# Fitting a minibinder to a GyrI-like protein

The surface this binder covers is a mix of helices, strands and loops on a GyrI-like domain-containing protein from Entomomonas. It is rich in methionines and aromatic side chains, with acidic residues scattered among them. The binder is a 64-residue miniprotein with three helices.

Target sequence: MSFQFTVVELPEIQVAGITVDTDMEKAMIDCPALWHTFAPRICSELADCVEISKTGDSYGISKMIDENRFTYWAAVQITQINTLPADFKTMTIPAGLYVKAQVPNLDMLGEALTAMYMQWPQSQTEYQLDMQGVSLERYEHNWQPNDPLEIFAAVIKQS

Starting binder: SEEEELKRNEKEIKKLIKEVKELVKDYPELKQQAMIIISKFREPKQLKRFKSFAKQAKEEVEKQ

Backbone model:
Amino acid sequence: MSFQFTVVELPEIQVAGITVDTDMEKAMIDCPALWHTFAPRICSELADCVEISKTGDSYGISKMIDENRFTYWAAVQITQINTLPADFKTMTIPAGLYVKAQVPNLDMLGEALTAMYMQWPQSQTEYQLDMQGVSLERYEHNWQPNDPLEIFAAVIKQS
Amino acid sequence: SEEEELKRNEKEIKKLIKEVKELVKDYPELKQQAMIIISKFREPKQLKRFKSFAKQAKEEVEKQ
Repeated sequence: MSFQFTVVELPEIQVAGITVDTDMEKAMIDCPALWHTFAPRICSELADCVEISKTGDSYGISKMIDENRFTYWAAVQITQINTLPADFKTMTIPAGLYVKAQVPNLDMLGEALTAMYMQWPQSQTEYQLDMQGVSLERYEHNWQPNDPLEIFAAVIKQS
Repeated sequence: SEEEELKRNEKEIKKLIKEVKELVKDYPELKQQAMIIISKFREPKQLKRFKSFAKQAKEEVEKQ
């Protein structure tokens, strides 16, 4: 395994952004398209309506709807909502336990996710993935495709 | 051209996704994991590599 996996406890993280409900057939198109729509609107619309966190971290968030579909979020971490523009939504990333990995760049993201979801659970016995929990991508402010990013998946401690 | 390459890639991606769906159809957790993973790919070659890995992962599950 070429990636380091660490279980961490995250606090609640409040975010604002836009969403799409998607599936295996459409997600490769829908998710990047959502970011293309969202990213320019952060400064032009959202920044006047909420207080964006000082770090300016952005999140890609995946949450299962059912066996075949998930909601995907393109969002930015916020500290306060004053108003909310039409079609923007908020959520709170739940506090709790997550497995985390650093990913060196966008080209390695698929391999890192494959390792996190399909290899890491079998390499240890303390935790299992919580597929009803959220899956996160965390991007630093001004992130570019060759920059590192972090991925997180919700976990449950095995009894 | 870039447009022609995108059309070929789109057709190949659709084919590969259909093959992955068939591969994992009877394993709900594997299907959900594949869905999240696939959403992050951009090119057919990434999906081809994942399909090969998913086949191996399925075979490991079936051995148990």

Every structure and binding outcome here is computed, and nothing has been measured. Each trial makes its changes to the binder and is compared with the current lead, the best design up to that point.

## 1. Which way would Q32->R + K40->Y move predicted binding?

Sharply downward, the prediction says. Both sit in the binder's second helix. Arginine gives up Q32's packing against target M64 and only grazes M131. Tyrosine still lies against target L109 and L113 and gains a hydrogen bond to the S135 backbone, but lacks the charge for K40's salt bridge to E137. Either loss could matter, and the starting design stays.

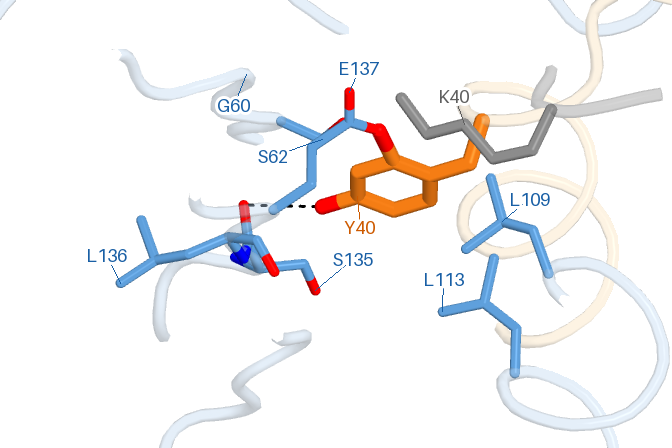
K40->Y near target L109, L113, S135 and E137, with the old side chain gray, the new one orange and target residues blue. Each close-up shows one of several predicted models, with close polar atoms joined by dashes; a bond that most other predictions lack is treated as absent in the text.

## 2. Would I17->E + I38->L be expected to raise or lower binding?

It is expected to lower it, by a lot. I17, in the first helix, rests on target M24 and E25, while I38, in the second, rests on M24 and M28. The variant has no reliable placement, so its contacts are unknown. A glutamate beside E25 plausibly brings repulsion where there was hydrophobic packing.

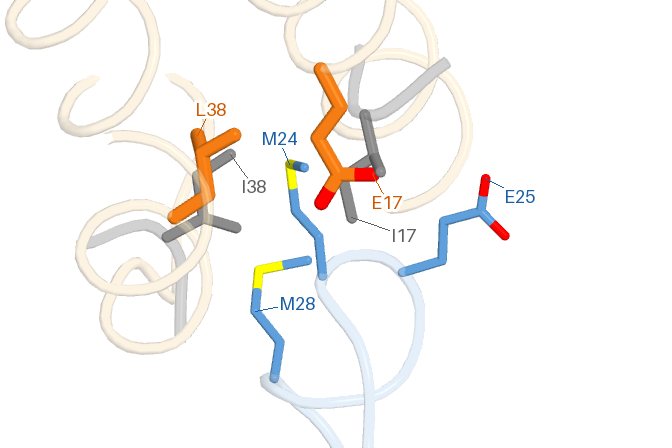
I17->E + I38->L beside target M24, E25 and M28.

## 3. Does Q33->E + L47->F + F50->D outperform the current lead?

No, it is predicted to fall far short. In the lead, Q33 lies against target Y117 and M131, F50 meets M118, and L47 just brushes M28. The variant cannot be positioned with confidence. Two new acids facing largely nonpolar partners are a likely problem.

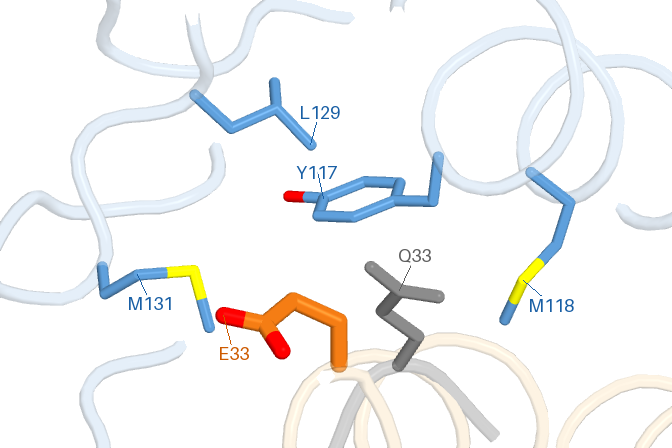
Q33->E with target Y117, M118, L129 and M131.

## 4. In what direction would A34->R + E43->D + R49->K shift modelled binding?

Steeply down, in the prediction. A34 and E43 hardly reach the target, while R49 forms a salt bridge with target E111. Again, no trustworthy complex emerges. Two of the swaps preserve charge, so suspicion falls on the bulky arginine replacing alanine near target M24 and M118, though that is only an inference.

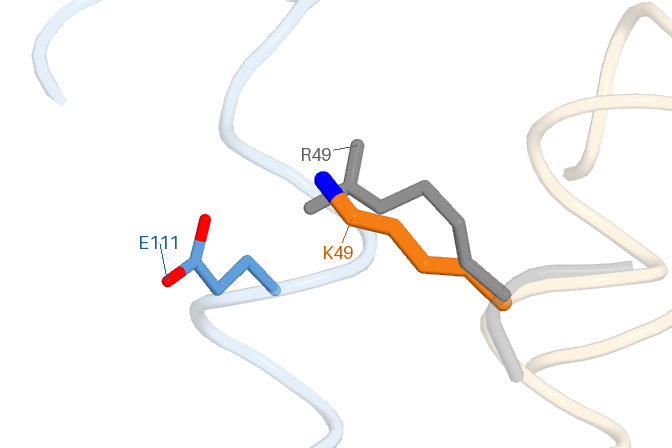
R49->K near target E111, with the variant laid onto the earlier design's pose.

## 5. Is V20->I + E43->N + A57->L predicted to strengthen or weaken binding?

Strengthen it greatly, as modelled. In the third helix, A57 has no steady partner, but the longer leucine reaches target M118, a good hydrophobic match. Neither I20 nor N43 makes a lasting target contact. They may still help, by improving the binder's own packing or removing a negative charge near an acidic surface. All three carry forward in the new lead.

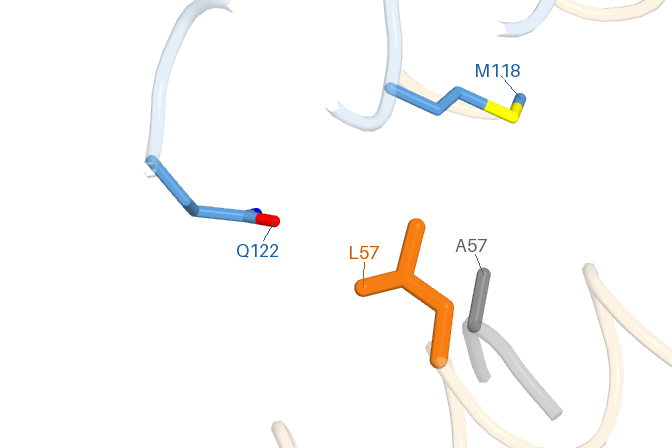
A57->L beside target M118 and Q122.

## 6. Is I13->W + I37->W an improvement on the current lead?

No, predicted binding is much weaker. Tryptophan at 13 meets target M28, just as isoleucine does. In the second helix, I37 nestles against target L113, T114 and M118, whereas W37 touches G110 and L113. Binder M35 also loses target D23 and R69, suggesting that the added bulk disturbs how the helix sits.

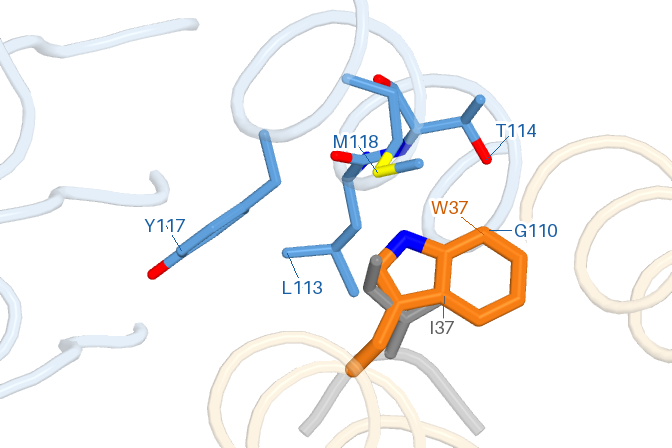
I37->W among target G110, L113, T114, Y117 and M118.

## 7. Where would Q33->K + E60->Y take computed binding?

Upward, according to the prediction. Lysine retains Q33's packing on target Y117 and M131 and adds a hydrogen bond to the Y117 backbone. Near the end of the third helix, tyrosine replaces a glutamate that had no steady partner and settles against target M118. Both additions look useful, and the pair joins the lead.

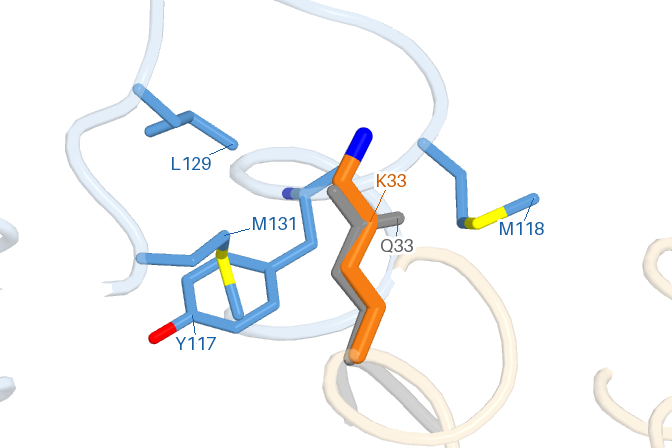
Q33->K with target Y117, M118, L129 and M131.

## 8. Would M35->L + F41->M be expected to raise or lower binding?

It is predicted to lower it substantially. Binder M35 fills a pocket lined by target D23, M24, M64, N68, R69 and F70. The shorter, branched leucine misses N68, while loop position 41 touches target G110 with either side chain. The pocket may suit methionine's flexible reach, but these modest differences do not fully explain the drop.

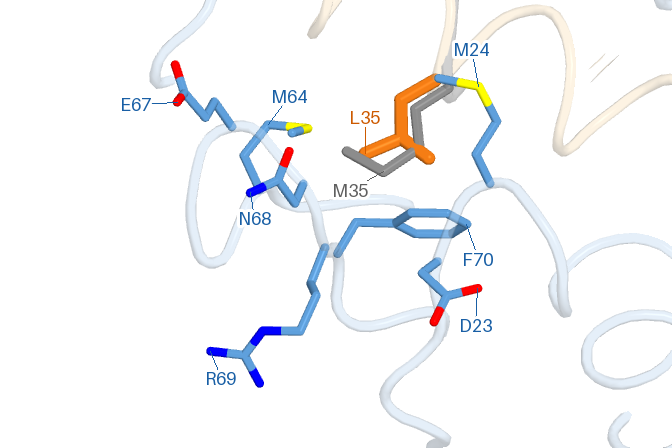
M35->L amid target D23, M24, M64, N68, R69 and F70.

## 9. Does K31->R + I36->T + F50->Y beat the current lead?

No, it trails badly in the prediction. Arginine preserves K31's salt bridge to target E67 but drops the hydrogen bond to N68. The smaller, polar threonine keeps only target Y117 among I36's partners, losing M64 and F70. Tyrosine at 50 lets go of target M28, which F50 touches in this lead. Thinner hydrophobic packing is a plausible cause.

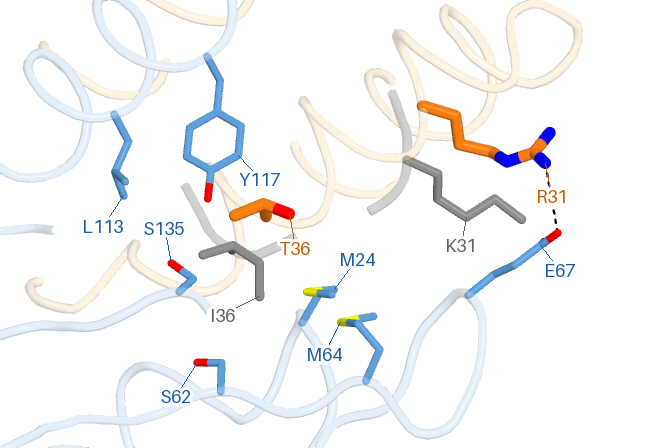
I36->T and K31->R with target M64, E67, L113 and Y117.

## 10. Which way would I17->L + I38->M + K40->M push predicted binding?

Far downward, as computed. Positions 17 and 38 hold on to their partners, including target M24. Methionine at 40 packs much as lysine does, but loses the salt bridge to target E137 and a hydrogen bond to S62. As in trial 1, a large uncharged side chain sits against a carboxylate, which may be costly.

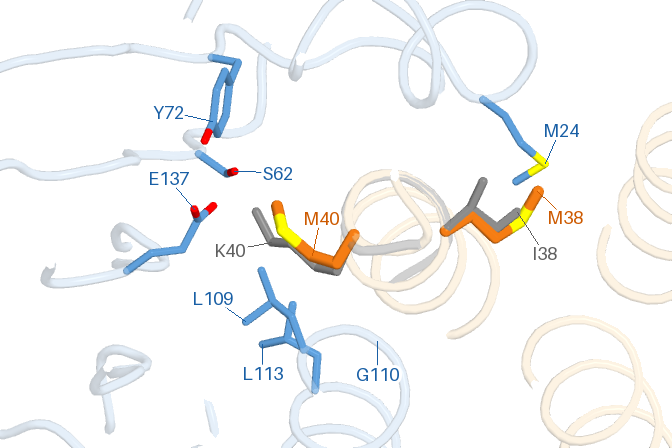
K40->M and I38->M near target M24, S62, L109, L113 and E137.

## 11. Would Q32->M + Q46->E be expected to help or hurt binding?

Neither; it is expected to stay about the same. Methionine keeps Q32's contacts with target M64 and E67 and adds M131. In the loop before the third helix, glutamate trades Q46's hydrogen bonds to target D107 for a close approach of like charges. A gain may offset a loss, or both may be minor. The lead is unchanged.

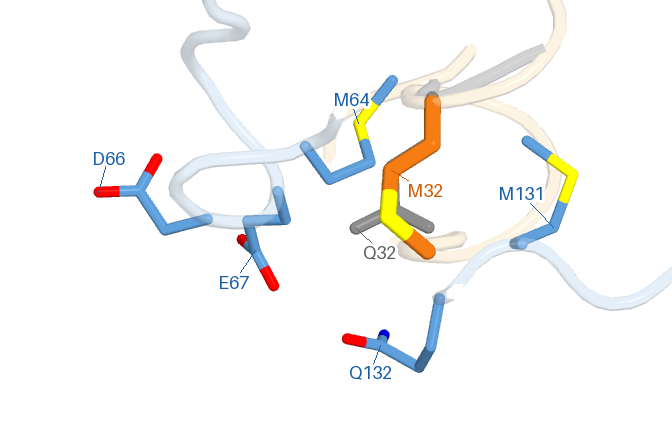
Q32->M beside target M64, E67 and M131.

## 12. Does K21->N + I38->W + Q46->Y outperform the current lead?

No, the two are predicted to be on par. Asparagine loses K21's salt bridge to target E25, tyrosine only skims target D107, and tryptophan at 38 still rests on target M24. Those lost polar links appear dispensable, unless the larger ring at 38 compensates. The lead stands.

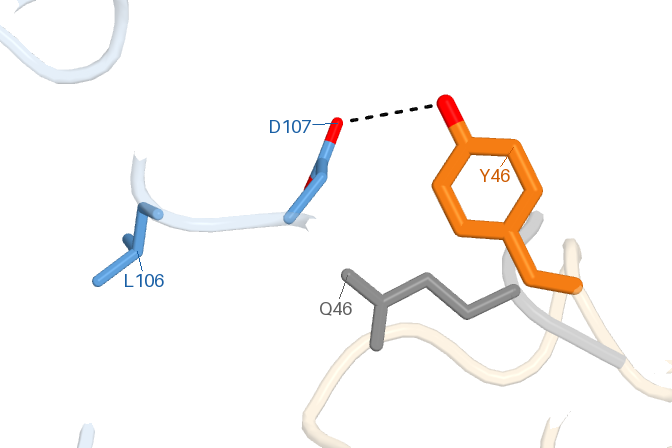
Q46->Y near target L106 and D107.

## 13. How would M35->Y + F53->H move computed binding?

Strongly downward, the model suggests. Tyrosine forms a hydrogen bond to target N68 but loses D23, R69 and F70, as though its rigid ring cannot follow methionine into the pocket. In the third helix, histidine leaves F53's partner, target T114, for G110 and E111.

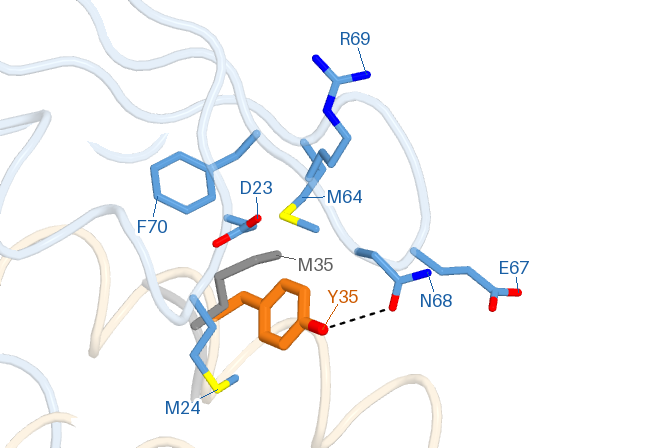
M35->Y with target D23, M24, M64, N68, R69 and F70.

## 14. Is I20->M + L30->M + F50->E predicted to raise or lower binding?

Lower it considerably, by prediction. Position 20 loses only a faint touch on target M24, and position 30 meets target M118 either way. Glutamate at 50 retains little of phenylalanine's contact with target M28. Every replacement of F50 so far is more polar and belongs to a design predicted to be much weaker, hinting that the plain ring matters at the interface or within the binder.

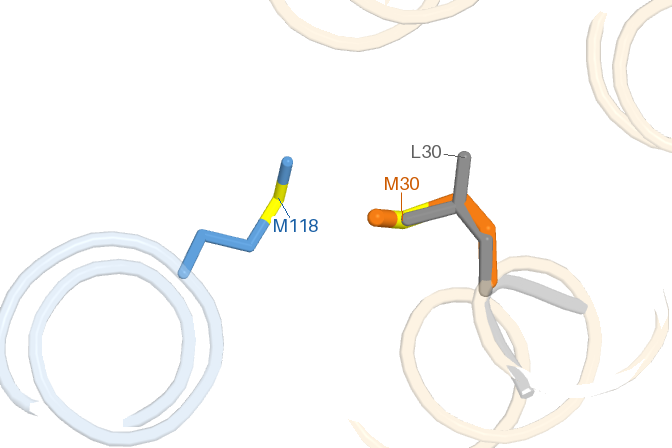
L30->M beside target M118.

## 15. Is I13->Y + Q32->Y + K33->A better than the current lead?

No, it is predicted to bind less well. Y13 stays on target M28, and Y32 spreads across target M64, Y117 and M131 while leaving E67. Alanine at 33 still touches target Y117 but loses M131 and the backbone hydrogen bond. The neighboring ring may not make up for that lost reach.

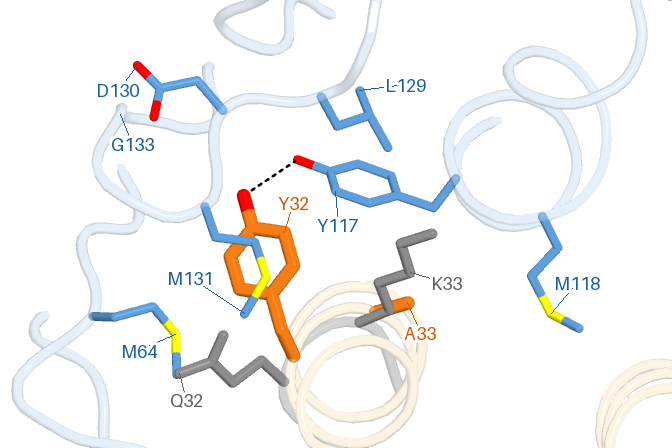
Q32->Y + K33->A near target M64, Y117, M118 and M131.

## 16. In what direction would M35->K + F53->S move modelled binding?

Down, by a wide predicted margin. Lysine makes hydrogen bonds to the backbone of target D66 and E67 but abandons D23, R69 and F70, plausibly because its charged tip prefers polar company. The small serine touches target G110 in place of T114. As in trial 13, new hydrogen bonds do not rescue a design that loses both hydrophobic side chains.

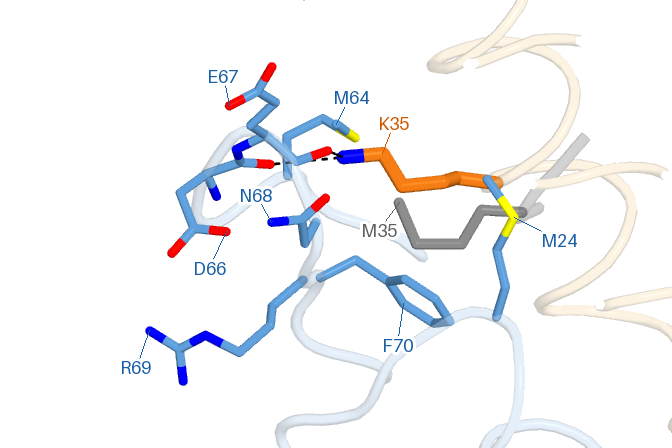
M35->K among target M24, M64, D66, E67, N68 and F70.

## 17. Would K40->G + Q46->L be expected to raise or lower binding?

Raise it, the prediction says. Glycine surrenders lysine's side-chain contacts, including the salt bridge to target E137, but gains a backbone-to-backbone hydrogen bond with target G110. Leucine at 46 packs against target D107 in place of hydrogen bonding, and binder K45 now forms a salt bridge with that aspartate.

Unlike tyrosine or methionine at 40, glycine may let the end of the helix approach closely and leave room around target E137, which binder R42 pairs with in this design. The credit cannot be divided, and both changes enter the lead.

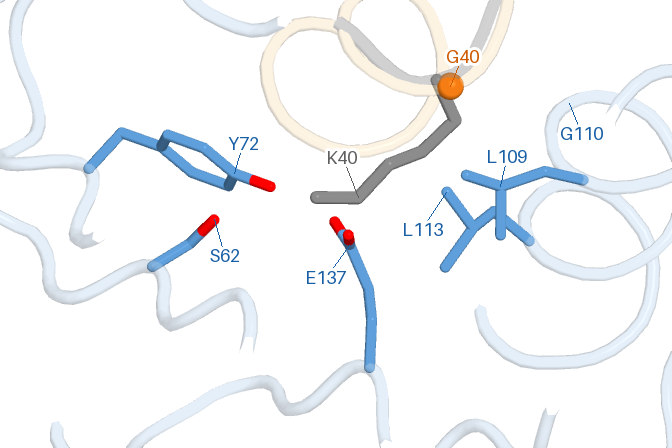
K40->G with target L109, G110, L113 and E137.

## 18. Does K33->M + Y60->L outdo the current lead?

No, predicted binding is about level. Methionine loses the backbone hydrogen bond but still spans target Y117 and M131, and leucine takes over tyrosine's contact with target M118. Packing may therefore matter more here than that hydrogen bond. The lead keeps K33 and Y60.

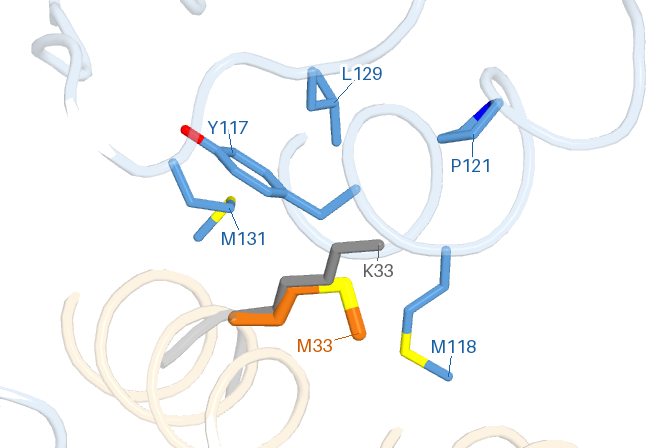
K33->M beside target Y117, M118 and M131.

## 19. Which way would L46->I + F53->L shift predicted binding?

Markedly downward, as modelled. Isoleucine has no stable hold on target D107, and binder K45's salt bridge to it disappears. Leucine at 53 scarcely reaches target T114. Both swaps stay hydrophobic, so shape and reach are the likelier issue.

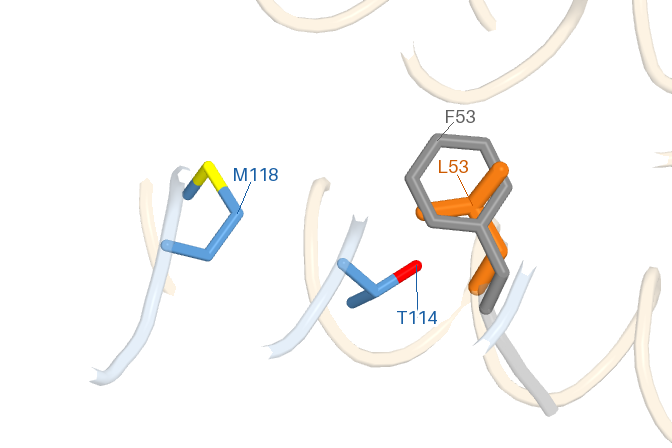
F53->L near target T114 and M118.

## What this target wants from a binder

The best design comes from trial 17 and is predicted to bind far better than the start, with a confidently modelled interface. It carries V20->I + Q33->K + K40->G + E43->N + Q46->L + A57->L + E60->Y.

Final binder: SEEEELKRNEKEIKKLIKEIKELVKDYPELKQKAMIIISGFRNPKLLKRFKSFAKQLKEYVEKQ

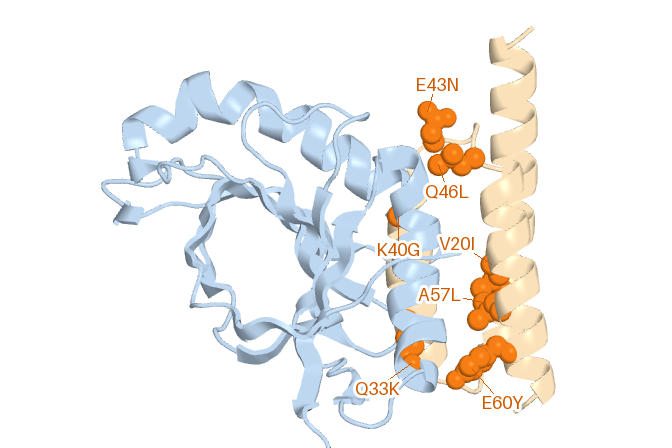
The final complex, with the target pale blue, the binder pale orange and side chains that differ from the start as orange spheres.

Since every trial combines changes, the lessons for single positions are inferences. The predictions favor a hydrophobic center on the binder's second helix: flexible M35 in the pocket between target M24, M64 and F70, with I36 and I37 against target L113 and Y117. They also favor a long side chain at 33, lysine or methionine, reaching target Y117 and M131.

In the third helix, the preferred designs keep phenylalanine at 50 and 53 and cover target M118 with leucine at 57 and tyrosine or leucine at 60. In the first, they keep I13 and I17 against target M28 and M24. Glycine at 40 together with leucine at 46 suits the stretch around target G110 and D107. Binder K31, R42, K45 and R49 supply positive partners for target E67, E137, D107 and E111, respectively.

The predictions argue against acids at binder positions 17, 33 and 50, extra bulk at 34 or 37, large uncharged side chains at 40, and giving up M35 or F53, even in exchange for a new hydrogen bond.